The target was a bacterial four helix bundle protein with this sequence: MKRAARSTTQNIAEGFGRFHYRENIQFCRISRGSLFELIDDLICSVDEGFINQENYQVGRNKISNALALLNGYISYLNRCLTENK

The starting design was a 92-residue minibinder: MKKKNKKKKKKLAKKISKLLKKLKRIKKSMKRNFGDSAMDHLLYPAVSGGGGPPPPPPPGVLSEDFKILAKAVKEIDDLIDFLKEFEEQLEE

Computed backbone of the complex, before any changes:
């Protein structure tokens, strides 16, 4: 009895965690697209004089770092999803 | 001339505000995997009063993944800070 109840509860928790991994992966992919758009916005901002070239380069570097780490986070989440199958 | 730039700045500031919300949600997701206390020790050791070794990662999280995710949260925070400054500049 108690083992069957614990096994059922554990199965529900595993399904809930898998759902959150998929949701987070999708959201990370959407956010990655927004970061690519921001690169274009920064280029236009230099042309319009909203920021100088130095601040553009700082922002571009930070976006590049965030893209790389976001790709790594997506890979981590995918690993969590497949390993729980 | 100034009207055209004001409209472009307002549109861009709106895009940045939306991106800031997305980045903050990603940071929450990363922190949830490690627990806020363990993450705070890695990112801000002086504030956490930690002079000792970092806490162990949560169950099911490899030590290597834990260090990578802590760095990722730091880099996301740095981008958030940059975007907040840029948004303020656009609203001036």
């Amino acid at each position: 009895m108690k083992r069957a109840a614990r096994s059922t509860t554990q199965n529900i928790a595993e399904g809930f965690g898998r759902f959150h991994y998929r949701e987070n992966i999708q959201f990370c992919r959407i956010s990655r697209g927004s970061l690519f758009e921001l690169i274009d916005d920064l280029i236009c901002s230099v042309d319009e004089g909203f920021i100088n070239q130095e601040n553009y380069q700082v922002g571009r570097n930070k976006i590049s770092n965030a893209l790389a780490l976001l790709n790594g986070y997506i890979s981590y989440l995918n690993r969590c999803l497949t390993e729980n199958k | 001339m100034k009207k055209k730039n004001k409209k472009k700045k307002k549109k861009l500031a709106k895009k940045i505000s939306k991106l800031l919300k997305k980045l903050k949600r990603i940071k929450k997701s990363m922190k949830r995997n490690f627990g806020d206390s363990a993450m705070d020790h890695l990112l801000y050791p002086a504030v956490s009063g930690g002079g000792g070794p970092p806490p162990p990662p949560p169950p099911g999280v490899l030590s290597e993944d834990f260090k990578i995710l802590a760095k990722a949260v730091k880099e996301i925070d740095d981008l958030i800070d940059f975007l907040k400054e840029f948004e303020e500049q656009l609203e001036e």

The site ran along the target's helices. At one end lay Phe27, Tyr73 and Tyr76; the middle held Leu35, Leu38 and Ile63; and at the other end Leu42 and the loop residues Phe50 and Ile51 sat near the acidic Asp41 and Glu48. The binder covered this surface with its helices 1 and 3.

All structures here were modeled rather than measured, so every effect on binding is a prediction. Each mutant carried one or two swaps and was compared with the template, meaning the best design up to that point. Below, residues belong to the binder unless marked as the target's.

## Mutant 1: Arg25Trp and Phe82Leu

Together, Arg25Trp in helix 1 and Phe82Leu in helix 3 were predicted to weaken binding. Tryptophan still lay against target Phe27 but could not replace arginine's salt bridge to target Glu23. The smaller leucine kept target Val58 and Lys62 while losing Gly59, and Phe86 shifted its contacts. The cost could not be assigned to either swap alone.

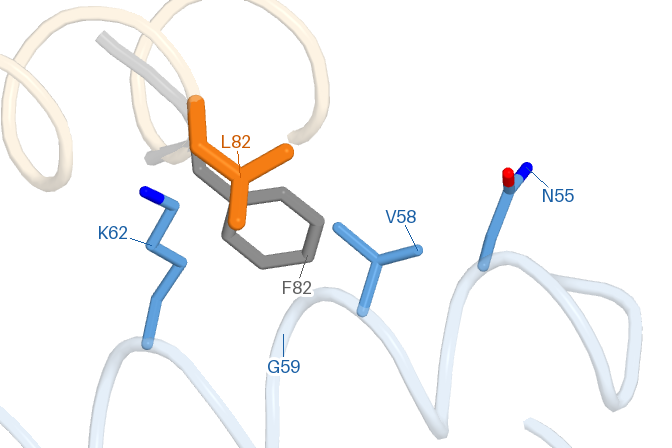
Phe82Leu, with the old side chain in gray, the new one in orange, and target Asn55, Val58, Gly59 and Lys62 in blue. Dashes in these pictures mark polar contacts in a single prediction; the text goes by what most predictions agree on, which may be fewer bonds.

## Mutant 2: Leu83Trp and Phe86Leu

Computed binding went down sharply with Leu83Trp and Phe86Leu, both in helix 3. Trp83 added target Leu42 and Ile63 to the existing contact with Leu38. Leu86, however, hardly reached target Leu42 and Ile51, where phenylalanine had rested, and Leu90 came away from target Phe50. Lost packing near the loop or crowding by tryptophan may have been responsible.

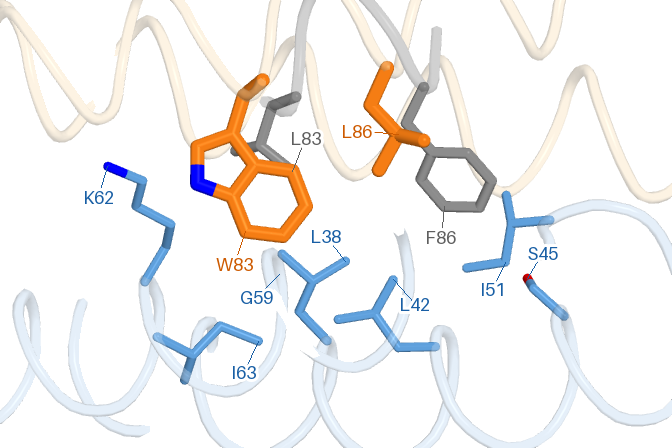
Leu83Trp and Phe86Leu among target residues including Leu38, Leu42, Ile51 and Ile63.

## Mutant 3: Arg25Tyr

Arg25Tyr left computed binding about the same, and the template kept its arginine. Tyrosine preserved the contact with target Phe27 and gave up the salt bridge to target Glu23, suggesting that the bridge was dispensable or that the ring made up for it.

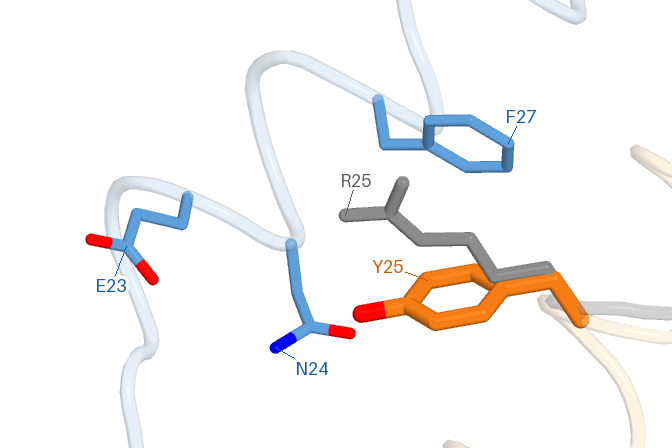
Arg25Tyr beside target Glu23, Asn24 and Phe27.

## Mutant 4: Arg25Lys and Met30Gln

The helix 1 pair Arg25Lys and Met30Gln was predicted to weaken binding. Lysine stayed on target Phe27 but, despite its positive charge, did not pair with target Glu23. Glutamine still touched target Tyr73, without the backbone hydrogen bond seen with methionine. Since mutant 3 had tolerated losing the salt bridge, position 30 was a plausible cause, though it was not isolated here.

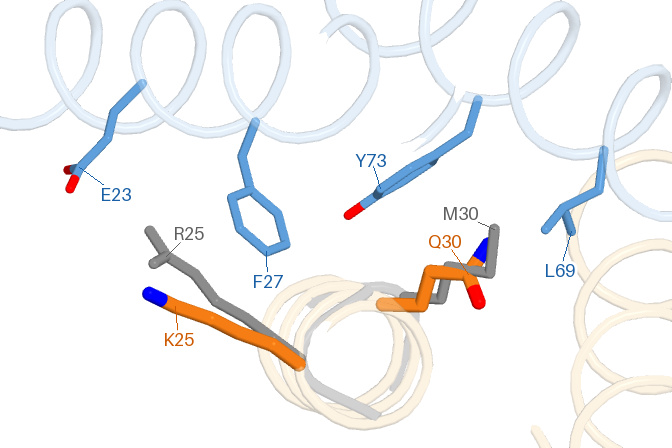
Arg25Lys and Met30Gln with target Glu23, Phe27, Leu69 and Tyr73.

## Mutant 5: Met30Tyr

Met30Tyr made no clear difference to predicted binding and was not kept. Both the packing and the backbone hydrogen bond with target Tyr73 survived, although binder Leu69 lost touch with that residue. An aromatic ring apparently served about as well as methionine's nonpolar chain.

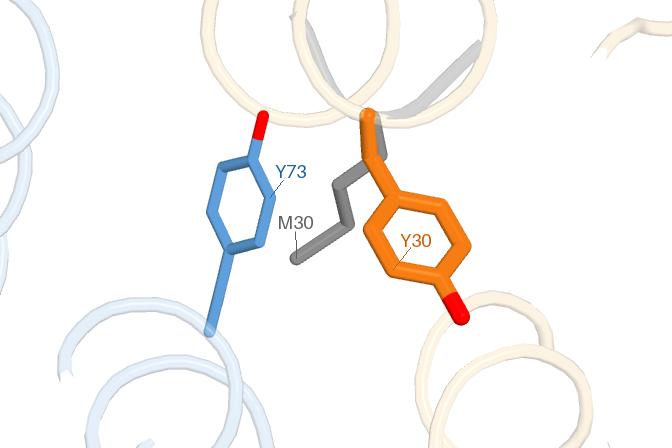
Met30Tyr next to target Tyr73.

## Mutant 6: Phe86His

With Phe86His, computed binding went down. Phenylalanine had rested on target Leu42 and Ile51, whereas the smaller, more polar histidine met target Ile51 and Asn55. As with leucine in mutant 2, contact with target Leu42 suffered, which suggested that this patch needed a large hydrophobic ring.

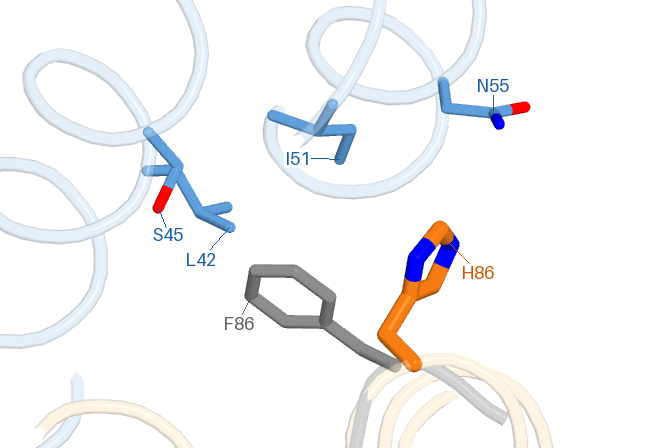
Phe86His near target Leu42, Ser45, Ile51 and Asn55.

## Mutant 7: Leu19Met and Asn33Trp

Computed binding held roughly steady with Leu19Met and Asn33Trp in helix 1, and neither was adopted. Methionine kept target Leu35 and exchanged Leu38 for Ser34. Tryptophan traded asparagine's hydrogen bond to target Tyr73 for packing against target Tyr76. Ser29 and Met30 also lost their backbone hydrogen bonds with target Tyr73, so gains and losses may have canceled.

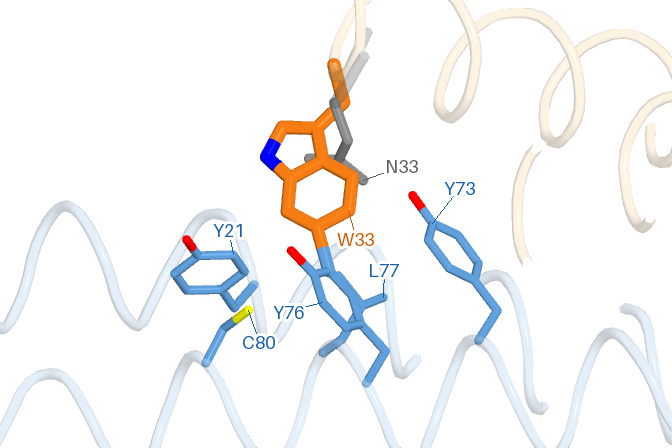
Asn33Trp with target Tyr21, Tyr73, Tyr76, Leu77 and Cys80.

## Mutant 8: Ile26Phe

Ile26Phe, in helix 1, was predicted to weaken binding. The ring retained isoleucine's contacts with target Phe27 and Leu70 and added Cys28 and Tyr73. But Ser29 lost its hydrogen bonding to target Tyr73, and Lys22 left target Ser31. The extra bulk probably gained its contacts at its neighbors' expense.

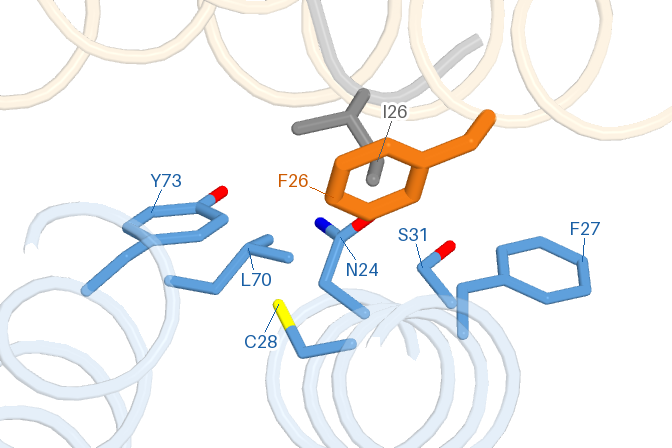
Ile26Phe among target residues including Phe27, Cys28, Leu70 and Tyr73.

## Mutant 9: Leu12Gln

Leu12Gln, earlier in helix 1, sent computed binding down. Leucine had leaned on target Asp41; glutamine did too, adding hydrogen bonds to that residue's backbone and to target Ser45. The contacts alone did not explain the result. Possibly the new bonds failed to repay the cost of stripping water from an amide.

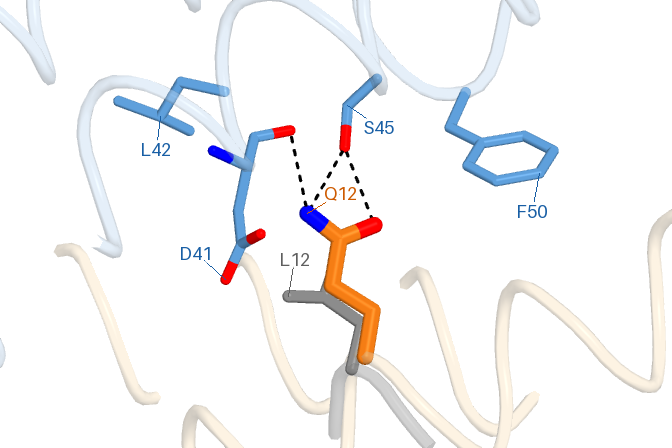
Leu12Gln beside target Asp41, Leu42, Ser45 and Phe50.

## Mutant 10: Ala72Leu

Predicted binding was essentially unchanged by Ala72Leu in helix 3, so alanine stayed. Leucine extended beyond target Leu69 to Leu70 and Tyr73. Meanwhile Ser29 lost its backbone hydrogen bond with target Tyr73 and Leu79 lost target Lys62, perhaps offsetting the added hydrophobic contact.

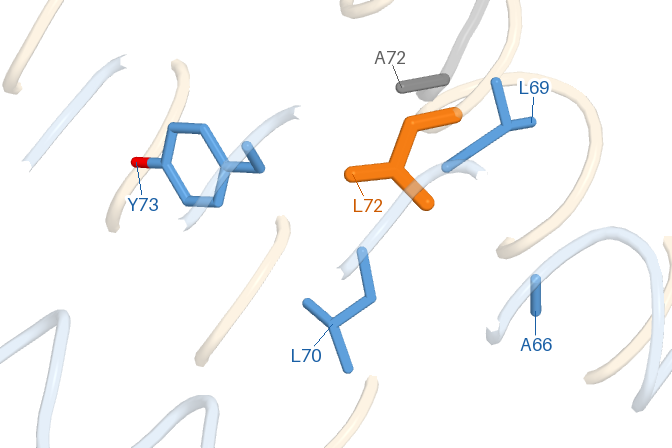
Ala72Leu facing target Ala66, Leu69, Leu70 and Tyr73.

## Mutant 11: Lys22Gln

Lys22Gln in helix 1 had little effect on computed binding, and the starting design remained the template. Glutamine lost target Ser31 but preserved the packing against target Phe27 and the hydrogen bond to target Ser34. A positive charge seemed unnecessary for that job.

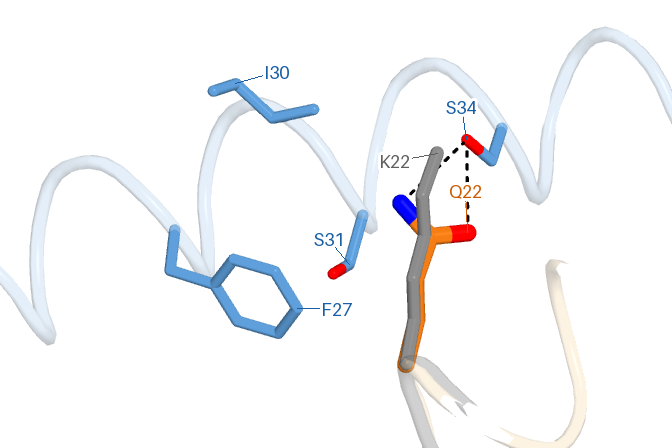
Lys22Gln with target Phe27, Ile30, Ser31 and Ser34.

## Mutant 12: Asp78Ser and Phe82Trp

Together, Asp78Ser and Phe82Trp in helix 3 were predicted to strengthen binding, and both entered the template. Aspartate had only grazed target Lys62, whereas serine formed a hydrogen bond with it. Tryptophan kept target Gly59 and Lys62, gave up Val58, and reached Leu42, Ile51 and Asn55. It also hydrogen-bonded to target Asn55, while Leu83 lost contact with target Leu38.

Tryptophan's indole offers a broad nonpolar face and an NH donor, which plausibly suited this hydrophobic patch with a polar rim. Neither swap was tested alone, so the gain belonged to the pair.

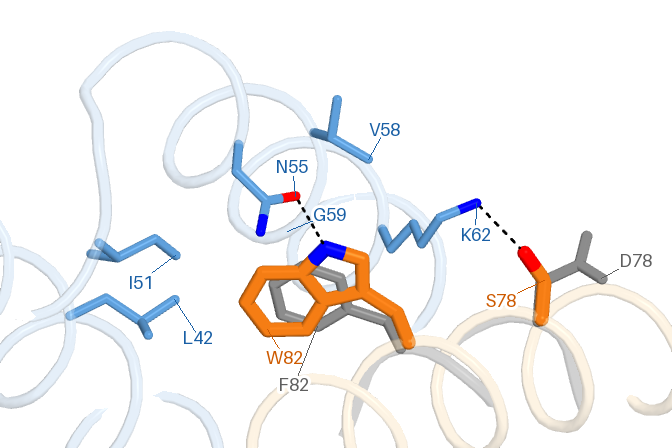
Phe82Trp and Asp78Ser with target Leu42, Ile51, Asn55, Val58, Gly59 and Lys62.

## Mutant 13: Arg25Ile and Leu79Gln

Arg25Ile with Leu79Gln was predicted to weaken binding greatly. Isoleucine kept target Phe27 and lost the salt bridge to target Glu23, as the tolerated tyrosine had. In helix 3, glutamine held target Lys62 but lost Ile63, and nearby Trp82 parted from target Ile51 and Asn55, hydrogen bond included. A polar group at 79 may have unsettled this hydrophobic region, although a contribution from Ile25 could not be excluded.

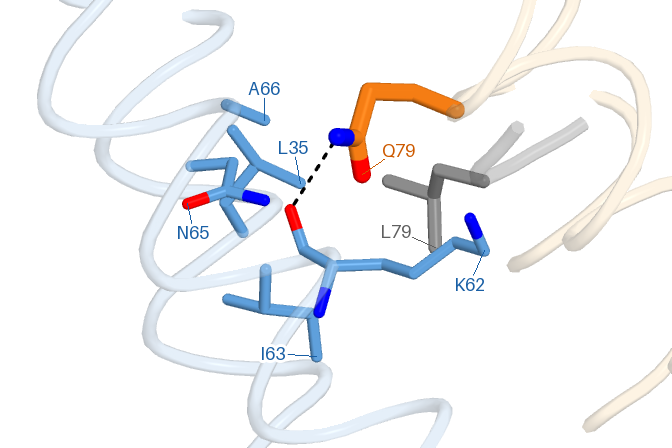
Leu79Gln near target Leu35, Lys62, Ile63, Asn65 and Ala66.

## Mutant 14: Ile68Phe

Computed binding went up with Ile68Phe in helix 3, which joined Ser78 and Trp82 in the template. Isoleucine had scarcely reached target Leu69, while phenylalanine lay across target Leu69, Gly72 and Tyr73. Glycine leaves a shallow hollow on a helix surface, and the flat ring probably covered it. Unlike Ile26Phe, this enlargement cost no contacts elsewhere.

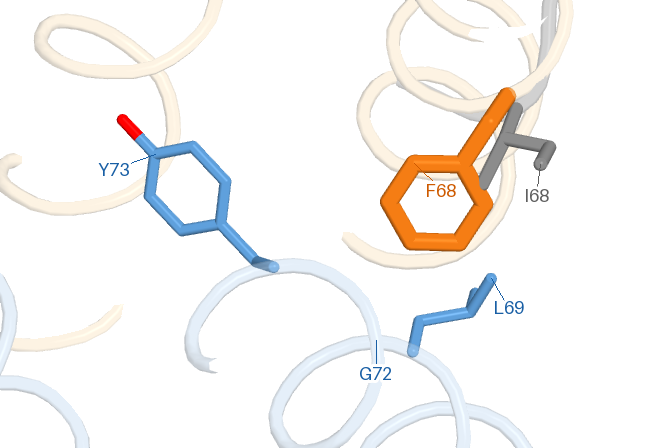
Ile68Phe beside target Leu69, Gly72 and Tyr73.

## Mutant 15: Met30Lys

Met30Lys drove computed binding far down. Lysine still touched target Tyr73, but positions 29 and 30 lost their backbone hydrogen bonds with it, while Asn33 gained a bond to target His20. Mutant 7 had tolerated losing the same backbone bonds, so the likelier cause was a charge placed where methionine had packed. That reading also fitted the results with tyrosine and polar glutamine here.

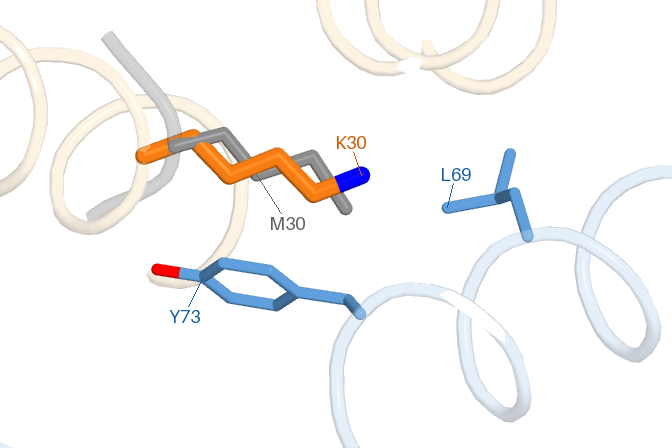
Met30Lys next to target Leu69 and Tyr73.

## Mutant 16: Asn33Leu

With Asn33Leu, predicted binding stayed about level, and the template was unchanged. Asparagine had hydrogen-bonded to target Tyr73 and touched target Tyr76; leucine instead nestled against target Phe19, Tyr21 and Tyr73. Nonpolar contact appeared to be an even trade for the hydrogen bond.

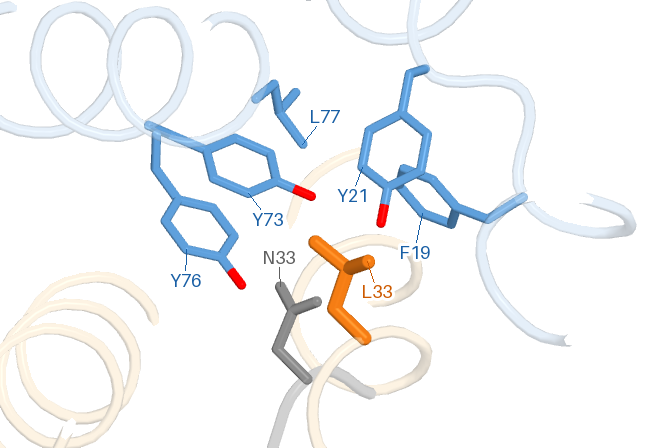
Asn33Leu among target Phe19, Tyr21, Tyr73, Tyr76 and Leu77.

## Mutant 17: Glu64Val and Lys71Ala

The helix 3 swaps Glu64Val and Lys71Ala left computed binding much as it was and were not carried forward. Position 64 had no lasting contact with the target, and position 71 only brushed target Leu69, before and after. A new hydrogen bond from Glu75 to target Asn65 brought no evident benefit.

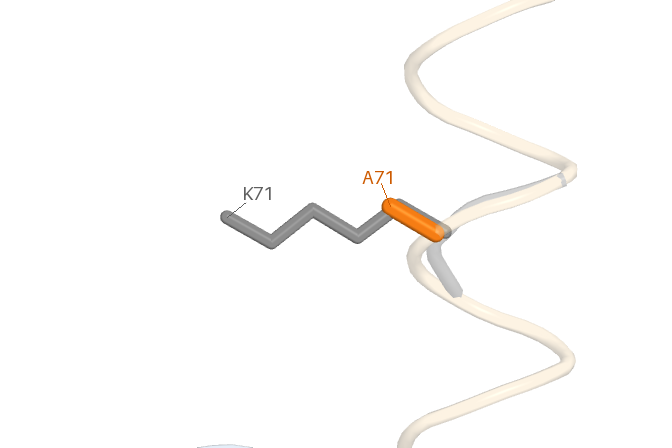
Lys71Ala, with no target residue close enough to be drawn.

## Mutant 18: Glu64Val

On its own, Glu64Val was also neutral for predicted binding and was not kept. Neither glutamate nor valine engaged the target steadily. This made it unlikely that mutant 17 had hidden two opposing effects.

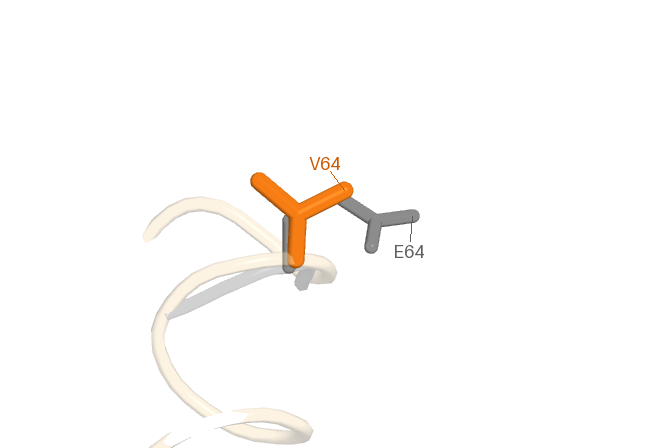
Glu64Val, with no target residue within drawing range.

## Mutant 19: Asp40Asn

Asp40Asn, in helix 2, did not appreciably move computed binding, and the template stood. Neither side chain made a stable contact with the target, which probably explained why removing the charge mattered so little.

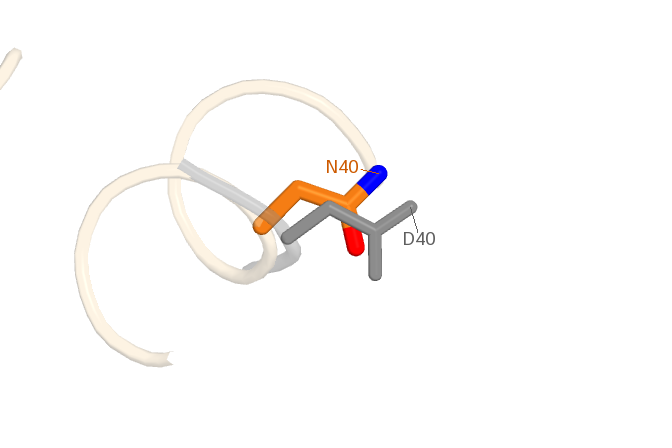
Asp40Asn, with no target residue near enough to show.

## The best design and what the target wants

The best design carried Ile68Phe, Asp78Ser and Phe82Trp. It was predicted to bind more strongly than the starting design, and its interface was modeled with confidence.

Its sequence was: MKKKNKKKKKKLAKKISKLLKKLKRIKKSMKRNFGDSAMDHLLYPAVSGGGGPPPPPPPGVLSEDFKFLAKAVKEIDSLIDWLKEFEEQLEE

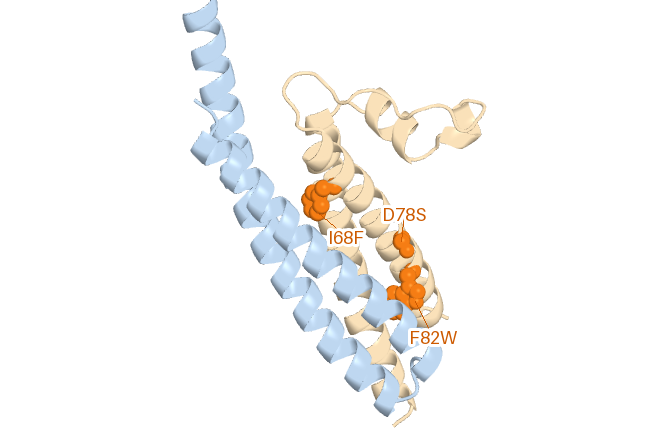
The whole final complex, with the target in pale blue, the binder in pale orange, and the side chains from Ile68Phe, Asp78Ser and Phe82Trp as orange spheres.

On helix 3, the predictions favored large aromatic side chains where the target had room for them. These were Phe68 over target Leu69, Gly72 and Tyr73, Phe86 on target Leu42 and Ile51, and Trp82 reaching the same patch and bonding to target Asn55. Trp82 was favored in combination with Ser78, a small hydrogen-bonding partner for target Lys62. Leucine at 79, against target Ile63, also appeared worth keeping, though that evidence came from a double swap.

On helix 1, they favored nonpolar leucine at 12, compact isoleucine at 26, and methionine or tyrosine at 30 against target Tyr73. Ser29 hydrogen-bonded to target Asn24 and Tyr73, and Lys8, Lys15 and, on helix 3, Asp65 supplied salt bridges, but none of these was varied. Positions 22, 25, 33 and 72 each accepted an alternative without gain, as did 40 and 64 away from the interface.

The predictions argued against more polar or charged side chains at the packing positions 12, 30, 86 and probably 79, against extra bulk at 26, and against combining a larger residue at 83 with a smaller one at 86. Extra contacts alone were no guarantee of stronger predicted binding: the favored swaps added packing while leaving the surrounding hydrogen bonds intact.